User: How does a binder grip a mostly helical surface where greasy methionines sit among polar side chains? The target is Arabidopsis thaliana monothiol glutaredoxin-S6.

Target sequence: MESVRSLVEDKPVVIFSKSSCCMSHSIQTLISGFGAKMTVYELDQFSNGQEIEKALVQMGCKPSVPAVFIGQQFIGGANQVMTLQVKNQLAAMLRRAGAIWV

Starting minibinder: SSMEERVERVVEELVDELLAEGALPPSWADEFAEDLKDLIREVGSEDEEIARILETMKRIFPRVWREKS

Predicted complex (target, then binder):
């Protein structure tokens, strides 16, 4: 979707979230704990948030949030991020995207 | 199945612990428990991975709750 693509352009980490979603904020806290530069869009605070949410669902994100992009690549939701974390691959991915500086 | 019973037990124990410590808002308890069970079912293929998921959630969760209060 064009709107999603423009929102993630030129940003090392983008997280689509909702202010009421516990798991979205858990994933935000996890990534933030690496010292990563990240951009968070709270879709319940956007006038076109429902259109963005529909686009994320069409991309295969279920539930629609959290939806995580690292290095402009769609990683997925909480399951995909936690998979990377338990395999010790999340930090390297964040570093490769330029989100973390040594 | 015994895997489903194990997942329910470990999640209930964590939720009870977080509620007792005041780290988890009671209004989030049901949603957090269901989300965590689904996460473990999808991600945790071994006992070590399940333990890492639980440890991660226990470590980060108080910060999320504090920001919401």
């Amino acid at each position: 979707m064009e709107s999603v693509r423009s929102l993630v352009e030129d940003k090392p980490v983008v997280i689509f979230s909702k202010s009421s979603c516990c798991m979205s904020h858990s994933i935000q806290t996890l990534i933030s704990g690496f010292g990563a530069k990240m951009t968070v869009y709270e879709l319940d605070q956007f006038s076109n948030g429902q259109e963005i949410e529909k686009a994320l669902v069409q991309m295969g994100c279920k539930p629609s949030v959290p939806a995580v992009f690292i290095g402009q690549q769609f990683i997925g939701g909480a399951n995909q991020v936690m998979t990377l974390q338990v395999k010790n691959q999340l930090a390297a991915m964040l570093r490769r995207a330029g989100a973390i500086w040594v | 199945s015994s895997m489903e019973e194990r997942v329910e037990r470990v999640v209930e124990e964590l939720v009870d612990e977080l509620l007792a410590e005041g780290a988890l808002p009671p209004s989030w308890a049901d949603e957090f428990a269901e989300d965590l069970k689904d996460l473990i079912r999808e991600v945790g293929s071994e006992d070590e991975e399940i333990a890492r998921i639980l440890e991660t959630m226990k470590r980060i969760f108080p910060r999320v709750w504090r920001e919401k209060s």

Advisor: It must cover the nonpolar groups without leaving buried polar ones unpaired. All structures here are computed, so every effect on binding is a prediction, not a measurement.

User: Binder F32 touches target C22, L39 touches target N79 and M82, and M57 touches target M23. Does F32I+L39A+M57L tighten or loosen binding?

Advisor: It loosens it greatly, by prediction. No reliable pose emerges, so lost nonpolar bulk is only a plausible cause. The starting design remains the current lead.

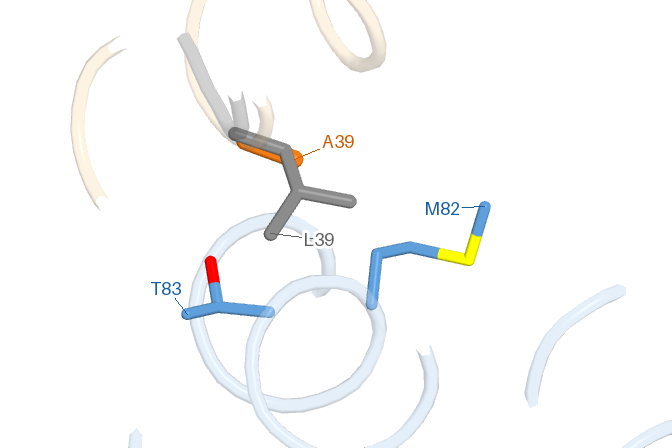
L39A near target M82 and T83, old binder overlaid on the new pose, with the old side chain gray, the new orange and target residues blue. Only one of the repeated predictions is pictured each time, with dashes for its possible hydrogen bonds; the text follows the consensus of the predictions, so the two can differ.

User: Take the same leucine alone. Claim: L39M and the current lead bind about equally. True or false?

Advisor: False; the variant is predicted to bind better, and is kept. M39 retains target N79 and M82 and adds M23 and A78. Its longer, flexible chain probably bridges the target's two methionines.

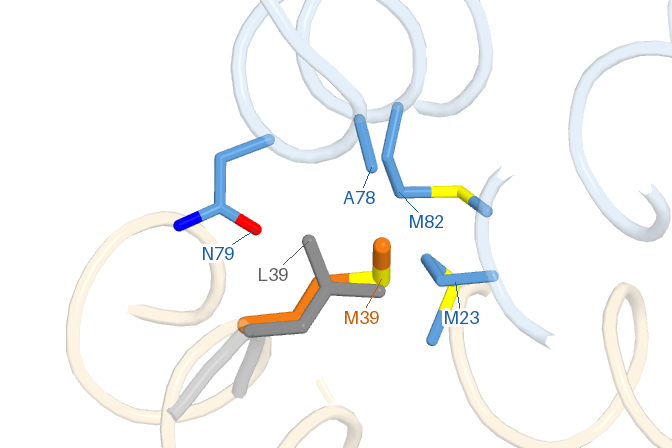
L39M with target M23, A78, N79 and M82.

User: E31 rests on target C22, T56 on target M82, and K68 hydrogen-bonds to target S19's backbone. Does E31Q+T56I+K68L enhance affinity?

Advisor: No, modelled affinity is comparable, so the current lead stays. Q31 bonds to target C22's backbone, I56 keeps target M82 and L68 meets target H25. M39 loses target M23, perhaps offsetting any gain.

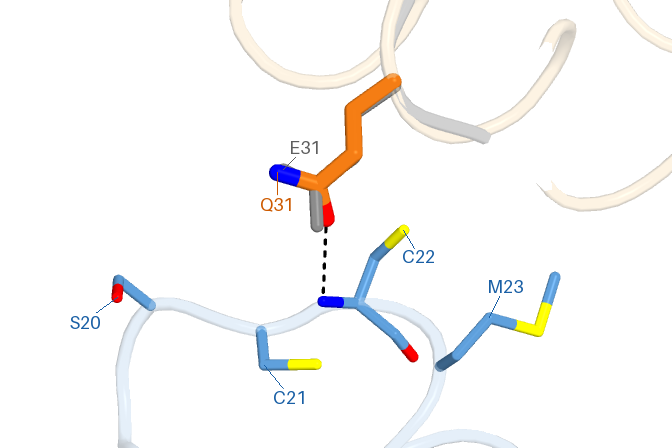
E31Q with target S20, C21, C22 and M23.

User: E31 touches target C22, A51 has no lasting contact, and F61 grazes target C22 and S26. Is binding tighter or looser with E31Q+A51L+F61M?

Advisor: Tighter, as computed, and all three carry forward. Q31 and L51 make no stable contact, and M61 grazes the same pair. Elsewhere W28 gains target H25 and F32 gains target M23, suggesting better seated aromatic rings.

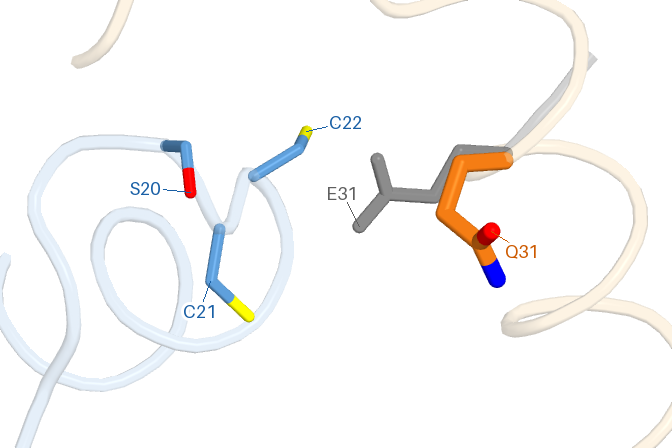
E31Q with target S20, C21 and C22.

User: D35 brushes target M23, V43 covers target N79, M82 and T83, and M61 skims target C22 and S26. True or false: D35E+V43I+M61F leaves binding about equal?

Advisor: False; predicted binding is worse, and the variant is dropped. E35 meets target M23, but I43 loses target T83, while F61 remains marginal. Both recent aromatic contacts and E42's hydrogen bond to target N79 disappear, which may explain the decline.

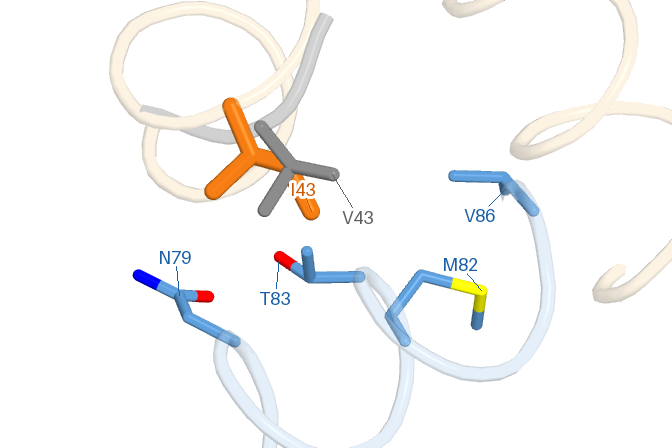
V43I with target N79, M82, T83 and V86.

User: M57 lies against target M23, and R59 hardly reaches target L30 and Q85. Does M57F+R59E raise affinity?

Advisor: No, expected affinity is similar, and neither is kept. F57 spans target M23, S26 and M82, while E59 has no steady partner. The ring apparently fits without adding much.

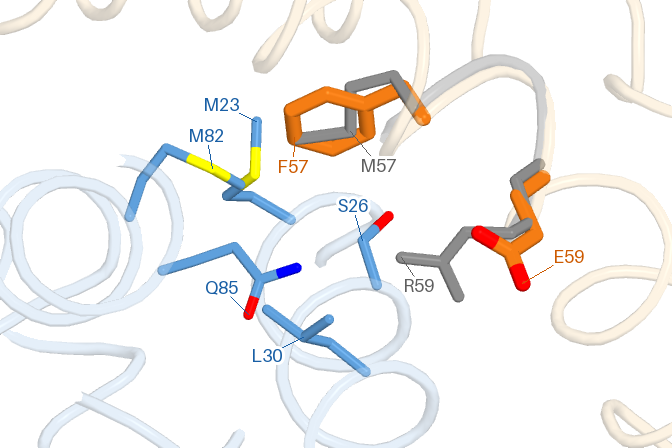
M57F+R59E with target M23, S26, L30, M82 and Q85.

User: W28 contacts target C22 and H25, E42 hydrogen-bonds to target N79, and V64 contacts target H25 and T29. Does W28Y+E42T+V64S tighten or loosen the grip?

Advisor: Seemingly neither, in the predictions, so the current lead stands. Y28 shifts to target S20, T42 touches target N79 without bonding, and S64 disengages. The contacts don't explain why this costs so little.

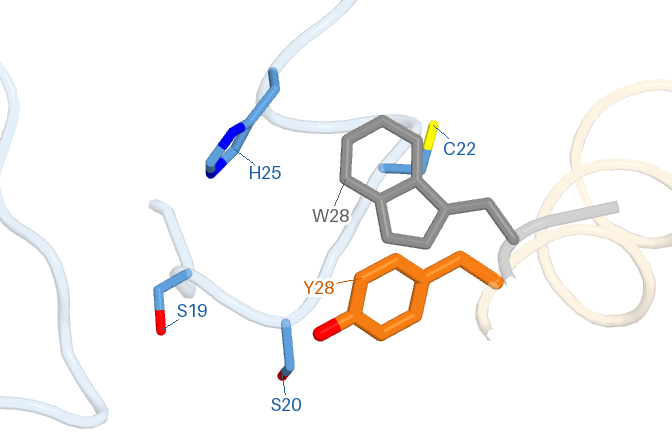
W28Y with target S19, S20, C22 and H25.

User: V43 sits on target N79, M82 and T83, E49 grazes target V86, and T56 meets target M82. Is it true that V43N+E49L+T56F binds like the current lead?

Advisor: No; it is predicted to bind far worse and is discarded. N43 hydrogen-bonds to target N79 and T83, L49 reaches target K87, and F56 adds target L30 and Q85. However, binder positions 39 and 43 both lose target M82, nonpolar packing that the new bonds probably cannot replace.

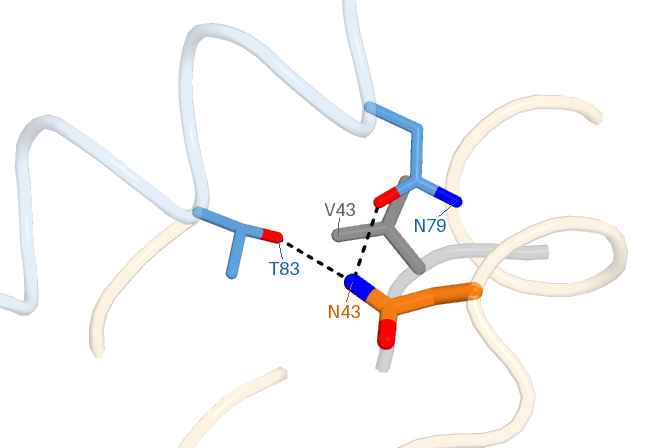
V43N with target N79 and T83, old binder overlaid on the new pose.

User: D35 skims target M23, E42 bonds to target N79, and V43 holds its usual three partners. Does D35Y+E42S+V43Y enhance affinity?

Advisor: No, computed affinity is diminished, so nothing carries forward. Y35 contacts target M23, P63 and A78, while S42 scarcely reaches target N79. Y43 bonds to target T83 and meets V86 but leaves M82, possibly because the ring is too large for valine's niche.

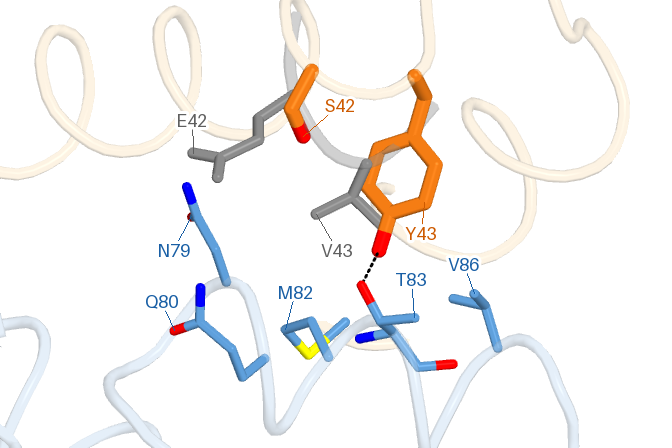
V43Y+E42S with target N79, Q80, M82, T83 and V86.

User: E17 lacks a target partner, W28 touches target C22 and H25, and V43 sits as before. Is E17L+W28F+V43I tighter or looser?

Advisor: Neither, as modelled, and the current lead stays. L17 remains unengaged, F28 touches target S20 and C22, and I43 keeps target N79 and M82. These interface substitutions are conservative, and a new salt bridge from E42 to target K62 may offset small losses.

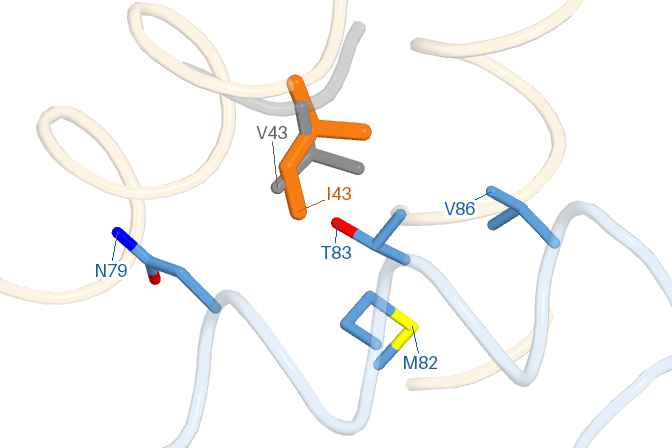
V43I with target N79, M82, T83 and V86.

User: V7 and Q31 have no stable target contacts, and K68 brushes target S19 and H25. Claim: V7I+Q31E+K68L matches the current lead. True or false?

Advisor: False; predicted binding improves, and all three are adopted. I7 stays off the target, and E31 grazes target S20, C21 and C22. L68 lies against target H25, and E67 gains a hydrogen bond to target T29. Leucine may suit the histidine ring, although the earlier step containing K68L gives no net gain.

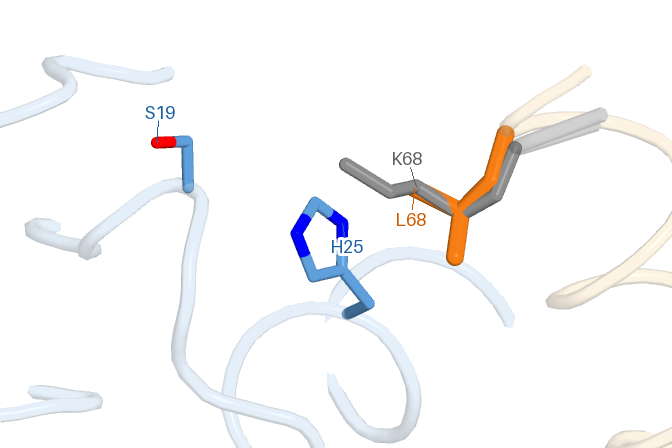
K68L with target S19 and H25.

User: D35 now touches target M23, K58 has no lasting contact, and R63 rests on target T29. Does D35A+K58R+R63E increase affinity?

Advisor: Yes, slightly, by prediction, making it the current lead. A35 keeps target M23, R58 stays free, and E63 only brushes target T29. F32 regains target M23, and removing a charge beside that methionine plausibly helps.

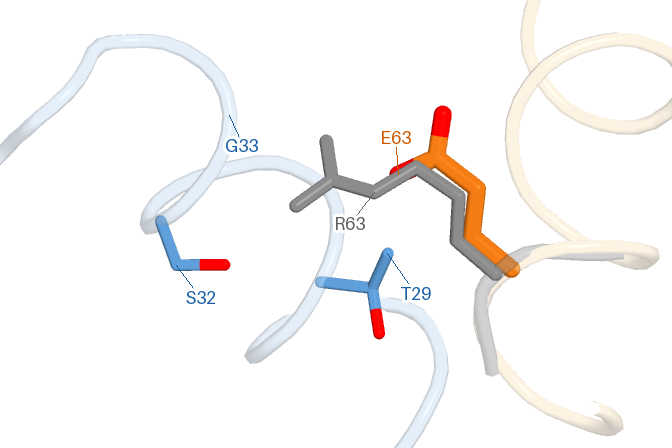
R63E with target T29, S32 and G33.

User: Neither V11, in the first helix, nor terminal S69 steadily contacts the target. Does V11A+S69Q tighten or loosen binding?

Advisor: It tightens modelled binding, and both are retained. Neither new residue engages the target, so the contacts leave this gain unexplained.

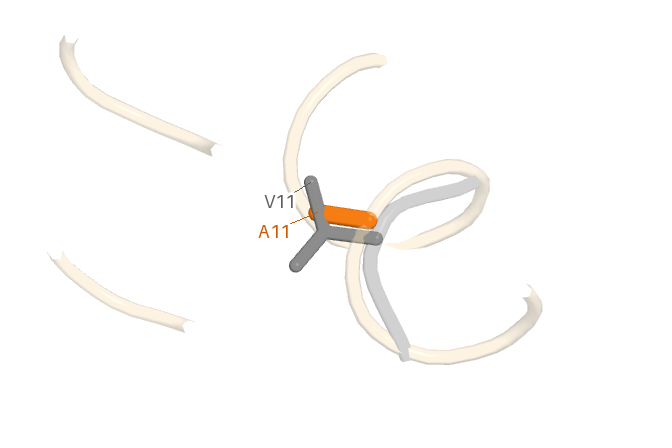
V11A, with no target residue near enough to draw.

User: M39 spans target M23, A78, N79 and M82, V43 covers target N79, M82 and T83, and M61 grazes target S26. True or false: M39V+V43Y+M61W binds about equally?

Advisor: False; computed binding is far worse, and the current lead stays. V39 loses target A78 and N79, Y43 hydrogen-bonds to target T83 and M82's backbone, and W61 meets target C22. W28, E31 and F32 each lose an interaction, suggesting that the size changes unsettle the second helix.

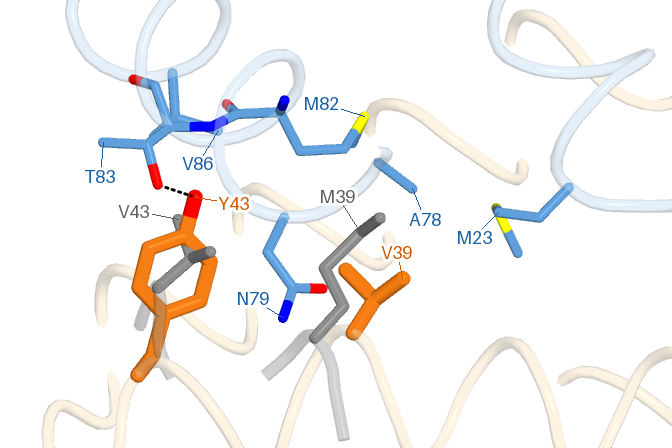
V43Y+M39V with target M23, A78, N79, M82, T83 and V86.

User: Which design is best overall?

Advisor: The one carrying V7I+V11A+D35A+L39M+A51L+K58R+F61M+R63E+K68L+S69Q, predicted to bind far better than the start.

Its sequence: SSMEERIERVAEELVDELLAEGALPPSWADEFAEALKDMIREVGSEDEEILRILETMRRIMPEVWRELQ

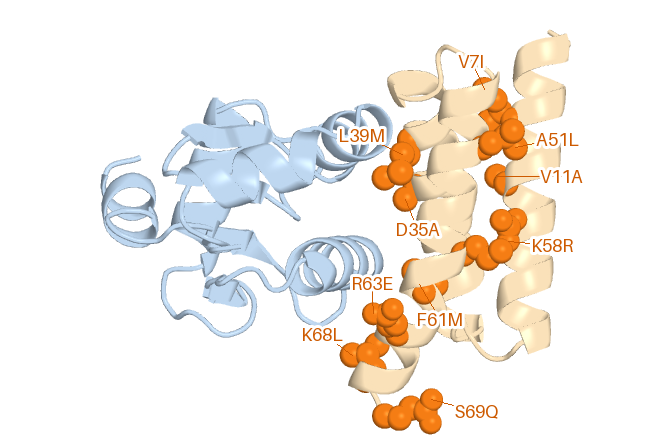
The final complex, target pale blue and binder pale orange, with substituted side chains as orange spheres.

User: What does this target want from a binder?

Advisor: The predictions favor nonpolar cover over target M23 and M82, supplied by the binder's second and third helices. Flexible methionine at binder position 39 has the clearest support, being the only substitution tested alone. Compact V43 joins it, along with F32, A35, I53, T56 and M57.

Around that core, binder W28, I60, V64 and L68 cover the target helix running from C22 to L30. Acidic binder residues E31, D38, E42 and E67 supply hydrogen bonds, though positions 28, 31, 42 and 64 tolerate change.

The predictions disfavor variants that shrink binder position 39 or put asparagine or tyrosine at 43, though these always come with other substitutions. Extra hydrogen bonds appear to be a poor trade for packing against target M82.